Let's begin with a tryptophan. It sits at the end of a helix, just before a short loop carrying a glutamate and an arginine, and it is the landmark of our site. Our target is a DNA-binding protein from Actinomycetes, possibly just one domain of it, and our binder is a nanobody. Every structure and binding effect I describe is a computational prediction, not a measurement.

Here is the target: MSKSLSTGQLSERWERSPRWIAEQAKAGAIPGAWKLGHLWRFLEADIEAHELAQAVGSNIFELSDQAQRRRTA

And here is the starting nanobody: QVQLVESGGGSVQAGGSLRLSCAASGVTLSRYVMGWFRQAPGKQREFVAAITRSLGITYYADSVKGRFTITRDNAKNTMYLQMDSLKPEDTAVYYCNADRYGGLGGFEEYWGQGTQVTVSS

Predicted starting complex, target first:
Amino acid sequence: MSKSLSTGQLSERWERSPRWIAEQAKAGAIPGAWKLGHLWRFLEADIEAHELAQAVGSNIFELSDQAQRRRTA
Amino acid sequence: QVQLVESGGGSVQAGGSLRLSCAASGVTLSRYVMGWFRQAPGKQREFVAAITRSLGITYYADSVKGRFTITRDNAKNTMYLQMDSLKPEDTAVYYCNADRYGGLGGFEEYWGQGTQVTVSS
């Protein structure tokens, strides 16, 4: 699966501003992000794996801030 | 208002099968990571299975891999858990869950009220 999302598409998906998405991508907080020129792209499979990991982690355990931060690094 | 309603629970002998359903209203399930969780009396709630929003990528707890199958029918706004080769340790209340991640952990999460599954030896 090689489909990617734009900043605008991810902004709509997560109901966050495009600016916020770009800031998180620049900080390395969104897996599967890369730059095409000045534009961010996000692999849909990596976005879905990230969403899954967050949903599973938040619902199985009250994970420590350290464990959650390690997963997003 | 959002409502998730589980059904299909019951009693079965070890080795048997059950199919759970989670029907949703007030939300469109294709916008959520959907999951099944279970809780036996006196134990912590544990993850069973999940399915992603668009691609349908599934993930299972090790204890149920190969025996349980999660699916989603977007036209019926319903999620299912097919449970085969049931064991007494699968006895629990099963909850469906809808979770929409917004970049800082779950922003929007809903739970059903649960359905009892009892597996006797």
């Amino acid at each position: 699966m090689s489909k990617s999302l734009s900043t605008g598409q991810l902004s709509e998906r997560w109901e966050r501003s495009p600016r916020w998405i770009a800031e998180q991508a620049k900080a390395g907080a969104i897996p599967g992000a890369w730059k095409l020129g000045h534009l961010w792209r996000f692999l849909e499979a990596d976005i879905e794996a990230h969403e899954l990991a967050q949903a599973v982690g938040s619902n199985i355990f009250e994970l420590s801030d350290q464990a959650q931060r390690r997963r997003t690094a | 208002q959002v409502q998730l309603v589980e059904s299909g629970g019951g009693s079965v002998q070890a080795g048997g099968s059950l199919r759970l359903s989670c029907a949703a209203s007030g939300v469109t399930l294709s916008r959520y990571v959907m999951g099944w969780f279970r809780q036996a009396p006196g134990k912590q709630r544990e993850f069973v299975a999940a399915i992603t929003r668009s691609l349908g990528i599934t993930y299972y707890a090790d204890s149920v891999k190969g025996r349980f199958t999660i699916t989603r029918d977007n036209a019926k706004n319903t999620m299912y858990l097919q449970m085969d080769s049931l064991k007494p340790e699968d006895t629990a209340v099963y909850y469906c869950n809808a979770d929409r991640y917004g970049g800082l952990g779950g922003f929007e999460e809903y739970w059903g009220q649960g359905t009892q599954v009892t597996v006797s030896s």

Numbering runs sequentially along each chain, with no antibody scheme. The target's tryptophan is W14, followed by E15 and R16, and the rest of the site is mostly a helical stretch from E44 to N59. The nanobody's CDR2 lies around the target's E48, while CDR3 reaches across W14 and the neighbouring loop. Mutations are always in the binder, and each mutant is built on and compared with the best design so far, the incumbent.

We start with V33P in CDR1, A50F in CDR2, and D99N and G103Y in CDR3. Together they are predicted to leave the binder holding the target less tightly. No reliable pose emerges, so there are no new contacts to read. V33 had rested against the target's E51, L52 and A55, and the small A50 and G103 had only grazed the surface. Crowding is plausible, but we can't single out a mutation.

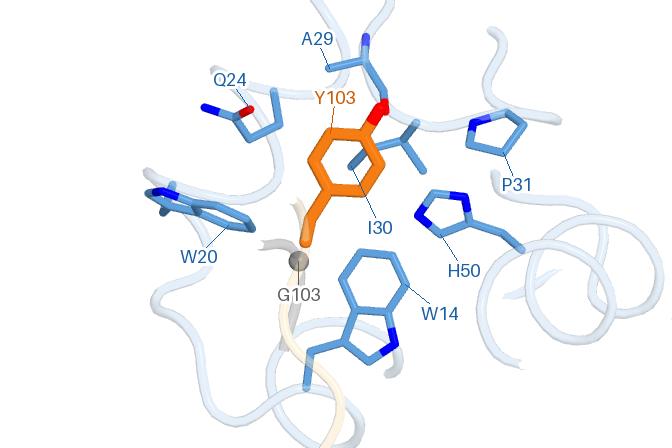
G103Y near the target's W14, W20 and H50, with the old side chain gray, the new one orange and target residues blue. In every panel, a dashed line is a polar contact in that particular model; only those that persist from model to model count as bonds in the text.

Next come S54T and I57L in CDR2, with D99H and G102Y in CDR3. This set is expected to improve binding greatly. T54 keeps serine's hydrogen bonds to the target's E48, adds one to R13 and touches E44, while L57 only brushes E48. H99 covers Q54 as well as A55. Y102 keeps the backbone hydrogen bond to R16 and lays a ring against W14 and E15, where glycine offered no side chain. The binder's R100 also gains a bond to the backbone of R13. Broader coverage probably helps, though the credit is shared. This becomes the incumbent.

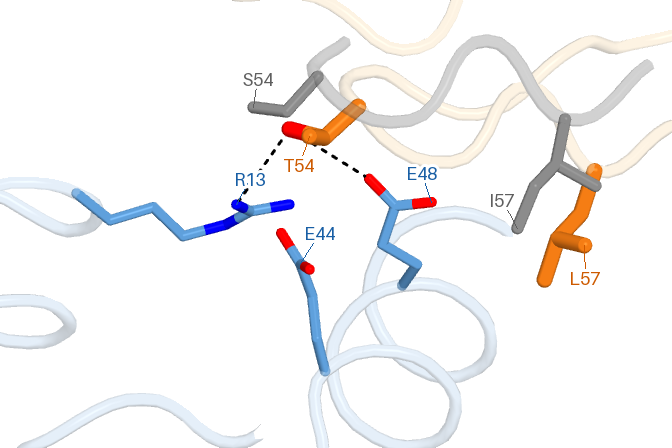
S54T and I57L with the target's R13, E44 and E48.

Now take Y102V and G103E, in CDR3. The modelled complex is much looser than the incumbent's. E103 does form a salt bridge with the target's R16, but V102 scarcely reaches W14 and loses the backbone bond to R16, and R100 lets go of R13. An attractive charge pair apparently can't make up for the disturbance to this loop.

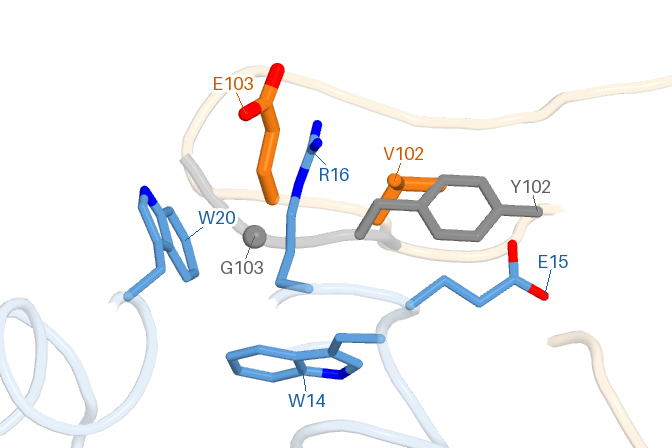
Y102V and G103E beside the target's W14, E15, R16 and W20.

Y101R, by itself in CDR3, leaves the binder with a weaker predicted grip. The tyrosine lay against the target's W14, H50, E51 and Q54. Arginine hydrogen-bonds to H50 and Q54 but gives up W14, and the neighbouring Y102 loses both W14 and its bond to R16. Although the binder's L104 picks up contacts, I infer that the ring helps seat the whole loop.

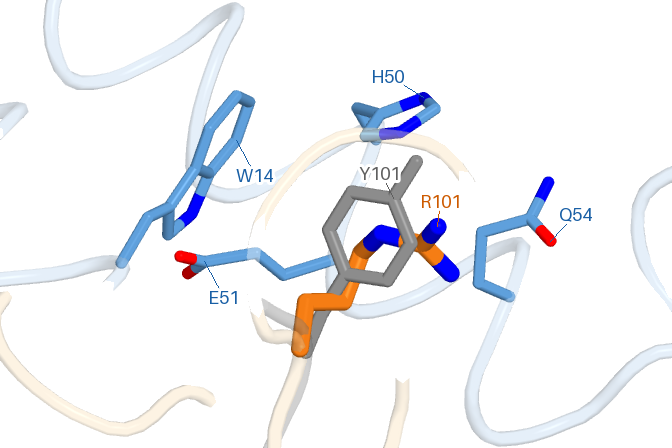
Y101R among the target's W14, H50, E51 and Q54.

R100F with L104M, again in CDR3, is computed to make little difference to binding. F100 trades the salt bridge to the target's E15 and the bond to R13 for packing on W14 and E15, while M104 lies on W20 as leucine did. The pose shifts, and the binder's R53 gains a salt bridge to E51 as T54 loses a bond to E48. Gains and losses seem to cancel, and we keep the incumbent.

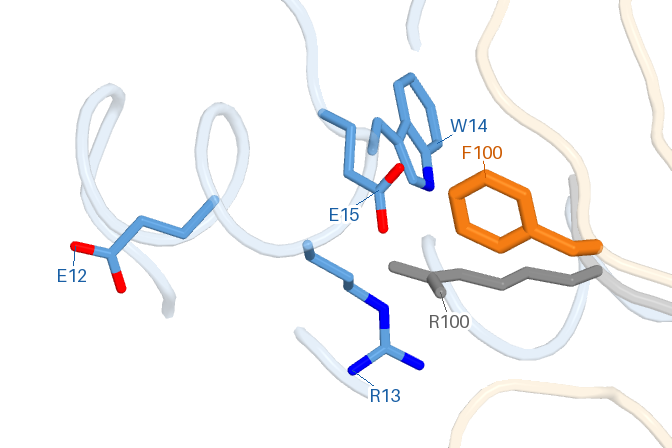
R100F alongside the target's E12, R13, W14 and E15.

With Y59L in CDR2, the predicted complex is tighter than the incumbent's. Both side chains rest on the target's L52, and leucine may simply fit that hydrophobic spot better. Elsewhere, H99 gains a hydrogen bond to the target's S58, while T54 loses R13 and E44, so the contacts offer no clean explanation. We carry L59 forward.

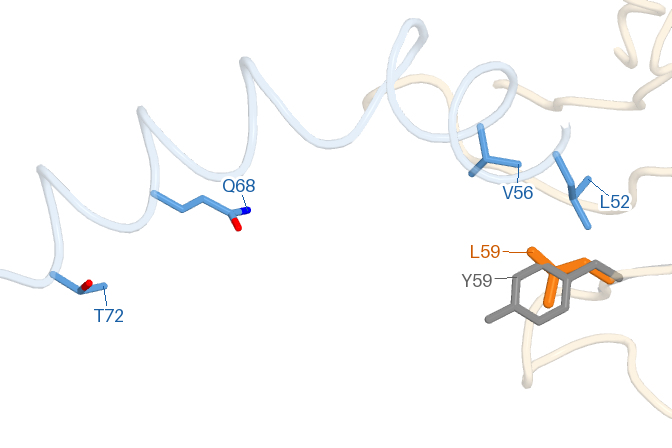
Y59L with the target's L52 and V56.

Then we have L57V in CDR2 and Y102N in CDR3, which are predicted to loosen the binder's hold. V57 loses leucine's light touch on the target's A45 and E48. N102 keeps W14 and the backbone bond to R16 but no longer covers E15, and H99 loses S58. The shorter side chains may cover too little, despite a new salt bridge from the binder's R31 to E15.

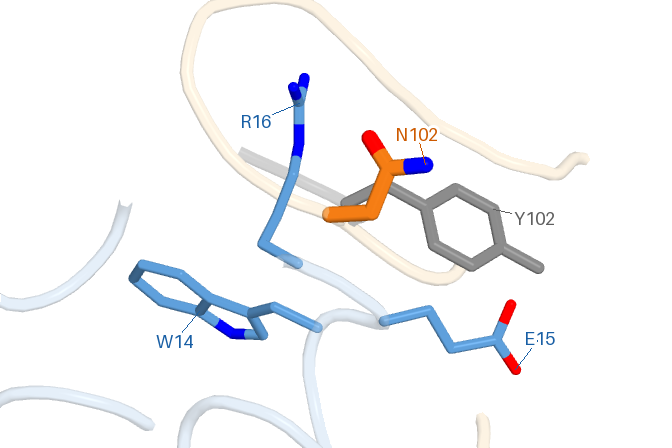
Y102N beside the target's W14, E15 and R16.

Y101P, Y102R, L104V and E109R, all in CDR3, are expected to impair binding severely. P101 loses the target's H50, R102 loses W14 and the bond to R16, and V104 merely skims the surface. R109 swaps a hydrogen bond to N59 for bonds to S58. My suspicion falls on removing both tyrosines, though nothing here isolates that.

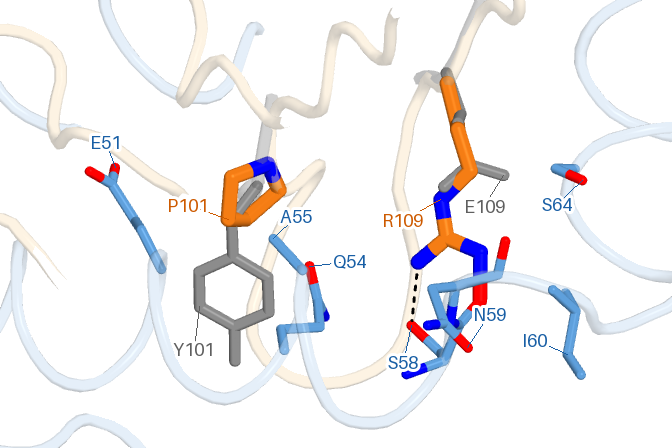
E109R and Y101P near the target's E51, Q54, S58 and N59, with the old binder laid onto the new pose.

For T52Y, in CDR2, the computed complex is far looser than the incumbent's. Threonine hydrogen-bonded to the target's E48 and nestled against E48 and L52. With tyrosine, no trustworthy pose is found. The likely reason is that a large ring has no room so close to the helix.

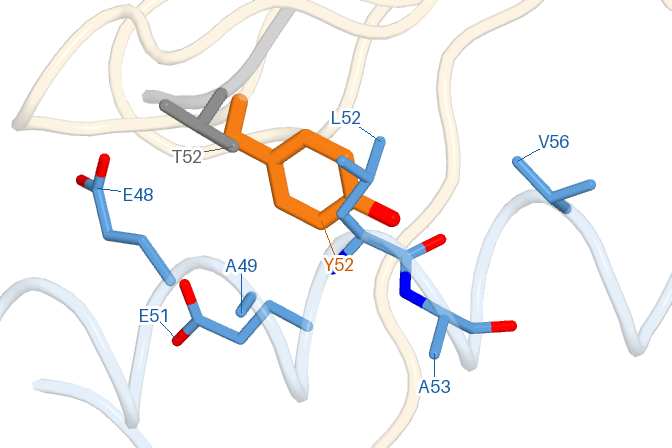
T52Y by the target's E48, E51 and L52, with the mutant laid onto the earlier design's pose.

G103T, in CDR3, leaves the binder much less tightly bound in the prediction. Yet glycine hardly touched the target, whereas threonine packs against W14 and W20 and hydrogen-bonds to R16. So the contacts don't explain this result. Perhaps the loop needs a backbone shape that glycine adopts easily, which would fit the mutants carrying tyrosine and glutamate here too.

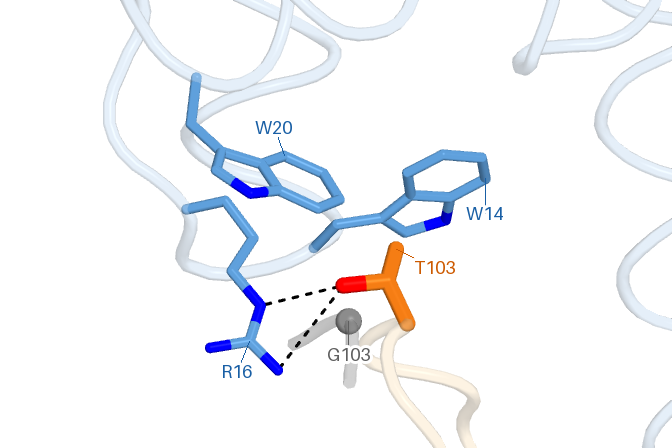
G103T with the target's W14, R16 and W20.

Now we combine L55F, L57W and L59N in CDR2 with L104N in CDR3. Predicted binding suffers badly. F55 keeps leucine's contacts with the target's E44, A45 and E48, and W57 reaches A45. The asparagines still meet L52 and W20, but put polar amides against hydrophobic side chains, which may be costly. Farther off, H99 and E109 lose their hydrogen bonds to the target's S58 and N59.

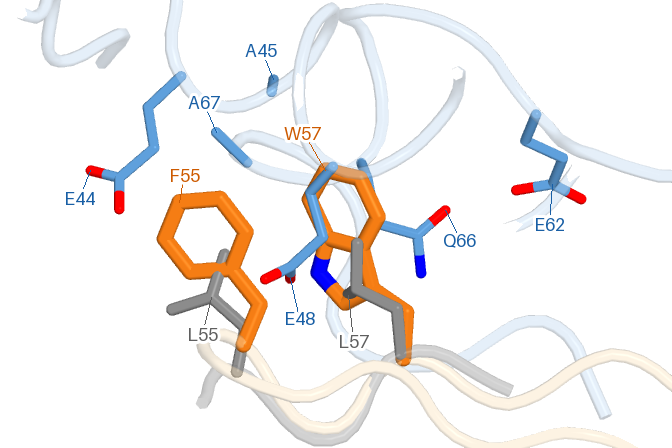
L55F and L57W near the target's E44, A45 and E48, with the old binder laid onto the new pose.

Pair L55N in CDR2 with H99Y in CDR3, and the modelled complex is far looser than the incumbent's. Leucine covered the target's E44, A45 and E48 and made a backbone bond to E48, which asparagine only grazes. Y99 still lies on Q54 and A55 but lacks the bond to S58. Either loss could matter, and extra packing by the binder's L57 and L59 doesn't seem to compensate.

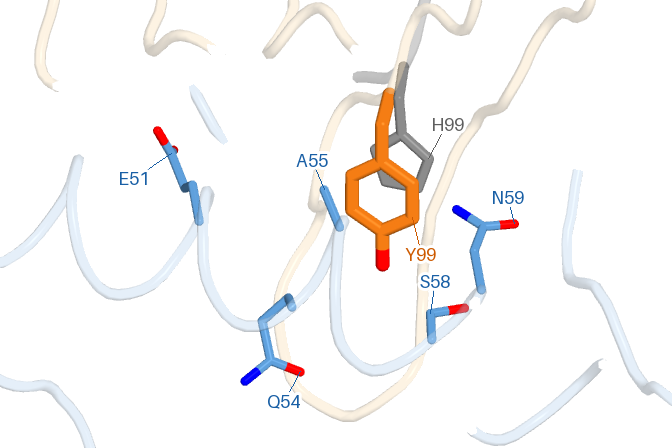
H99Y beside the target's Q54, A55 and S58.

R53K and L55Q in CDR2, with Y102F and E109D in CDR3, are expected to weaken the binder's hold. K53 finds a salt bridge to the target's E51 but, like arginine, sits near the positive R13. Q55 retains E48 and loses E44 and A45, and the shorter D109 no longer hydrogen-bonds to N59. F102 preserves tyrosine's contacts, so I would look first at positions 55 and 109.

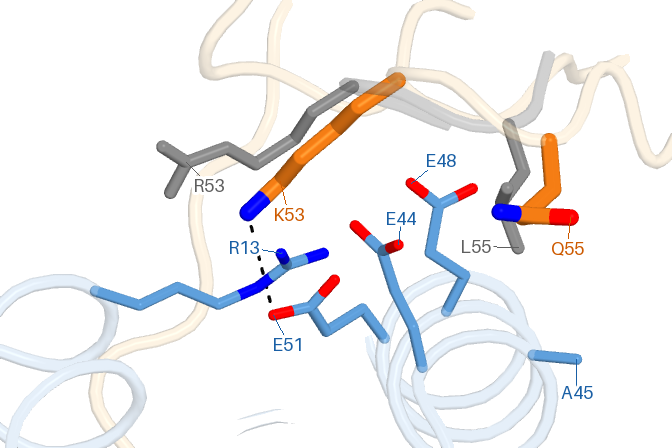
L55Q and R53K with the target's R13, E44, A45, E48 and E51.

L104G and G106D, in CDR3, are predicted to improve binding. G104 gives up leucine's packing on the target's W20, while D106 forms a salt bridge with R16 from a position that had no steady contact. The charge pair is an appealing explanation, though a new glycine may also let the loop settle. Both mutations enter the incumbent.

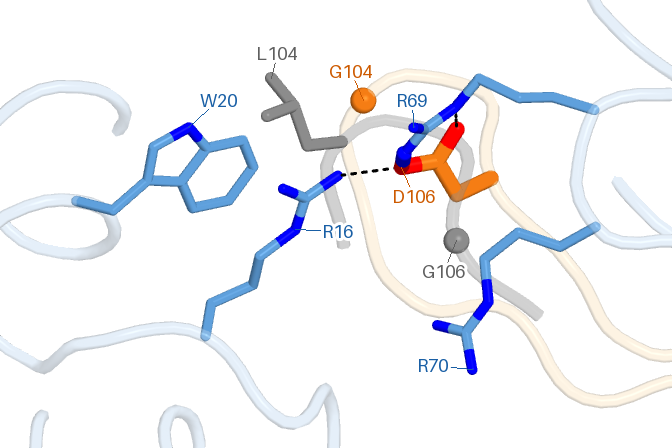
L104G and G106D near the target's R16 and W20.

With V33W in CDR1, L55R in CDR2, and H99T and Y101N in CDR3, the computed complex is much looser than the incumbent's. There is no dependable pose to inspect. The original residues all packed along the target's helix between E44 and S58, so this mutant probably disturbs several supports at once.

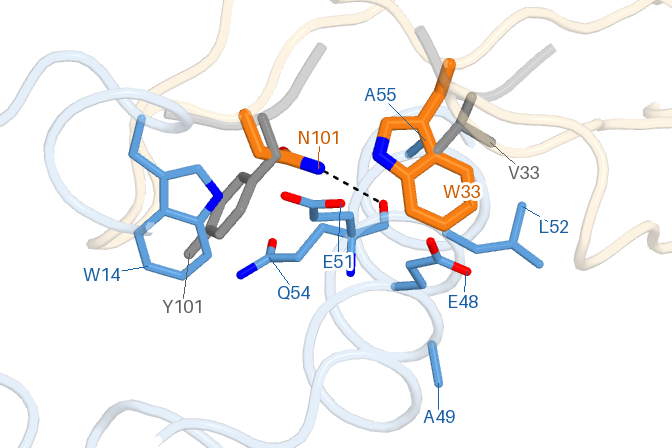
V33W and Y101N around the target's W14, E51, L52 and A55.

H99M, Y102Q, F107Q and Y110S, in CDR3, leave the binder with a far weaker predicted hold. M99 keeps the target's Q54 and A55 but loses the bond to S58, which Q107 now engages. Q102 hydrogen-bonds to E15 but abandons W14, and position 110 has no steady contact either way. New polar contacts seem a poor exchange for the ring against the tryptophan.

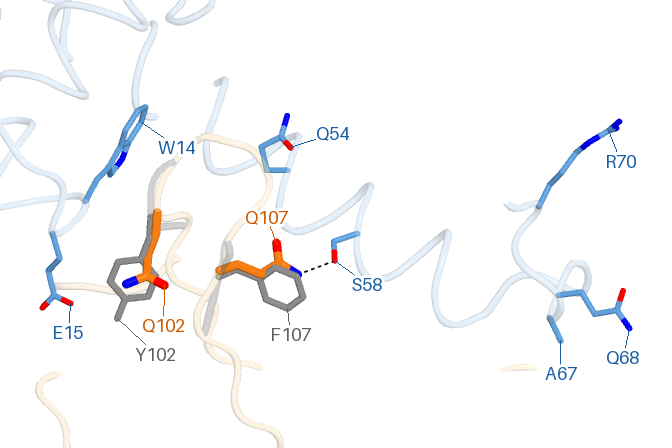
Y102Q and F107Q with the target's W14, E15, Q54 and S58.

T54N in CDR2, together with Y101H, G104W and Y110M in CDR3, is expected to impair binding. N54 moves its side-chain hydrogen bond from the target's E48 to E44. H101 keeps tyrosine's neighbours and bonds to H50, W104 reaches A29 and H50, and M110 touches T72. With so much contact gained, the cause is unclear, though the lost bond to E48 is a candidate.

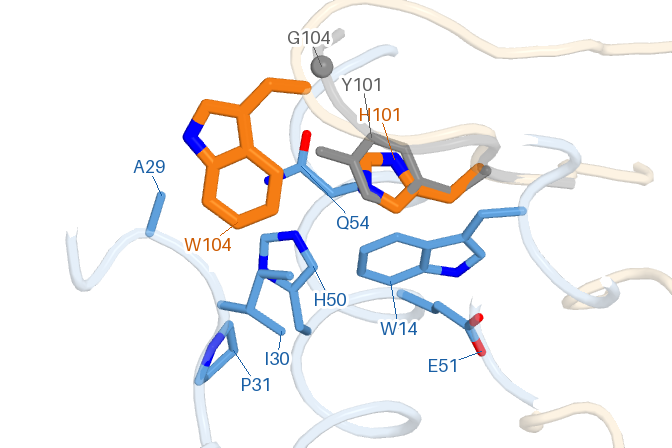
Y101H and G104W near the target's W14, A29, H50 and Q54.

Consider T52V and L57P in CDR2, with Y101H and Y102H in CDR3. The modelled complex is far looser than the incumbent's. Valine has threonine's shape and keeps its packing, but lacks the hydroxyl that bonded to the target's E48. P57 may strain CDR2, and the binder's L55 slips off E44. H101 loses E51, while H102 keeps its contacts and adds a bond to the backbone of W14. The CDR2 mutations look suspect, but we can't separate them from the rest.

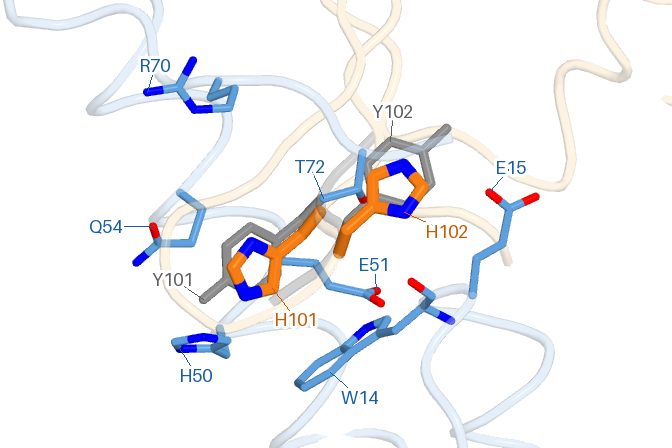
Y101H and Y102H beside the target's W14, E15, H50 and Q54.

So our best design carries S54T, I57L, Y59L, D99H, G102Y, L104G and G106D. It is predicted to bind far more tightly than the starting nanobody, with a confidently modelled interface.

Here is its sequence: QVQLVESGGGSVQAGGSLRLSCAASGVTLSRYVMGWFRQAPGKQREFVAAITRTLGLTLYADSVKGRFTITRDNAKNTMYLQMDSLKPEDTAVYYCNAHRYYGGGDFEEYWGQGTQVTVSS

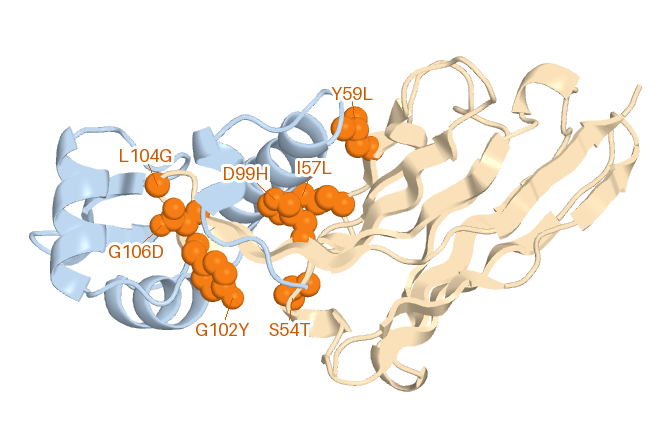
The whole final complex, with the target pale blue, the binder pale orange and side chains that differ from the start as orange spheres.

What, then, does this target want? Along its E44 to N59 helix, the predictions favor compact side chains. The binder's T52 and T54 offer hydroxyls to the target's E48, L55 covers E44 and A45, and V33 and L59 rest on L52. Farther along, the binder's H99 and E109 hydrogen-bond to S58 and N59. Around the target's W14, the predictions favor aromatic rings at binder positions 101 and 102, followed by glycine at 103. The best design also has glycine at 104 and an aspartate at 106 facing the target's R16, while positions 100 and 104 appear more negotiable than their neighbours.

The predictions argue against a bulky ring at 52, a side chain at 103 and arginine at 101. More tentatively, since those mutations came in groups, they discourage polar replacements for L55, changes to V33 and losing the ring at 102. And an extra hydrogen bond or salt bridge is no guarantee: several mutants gain one and are still predicted to bind less well.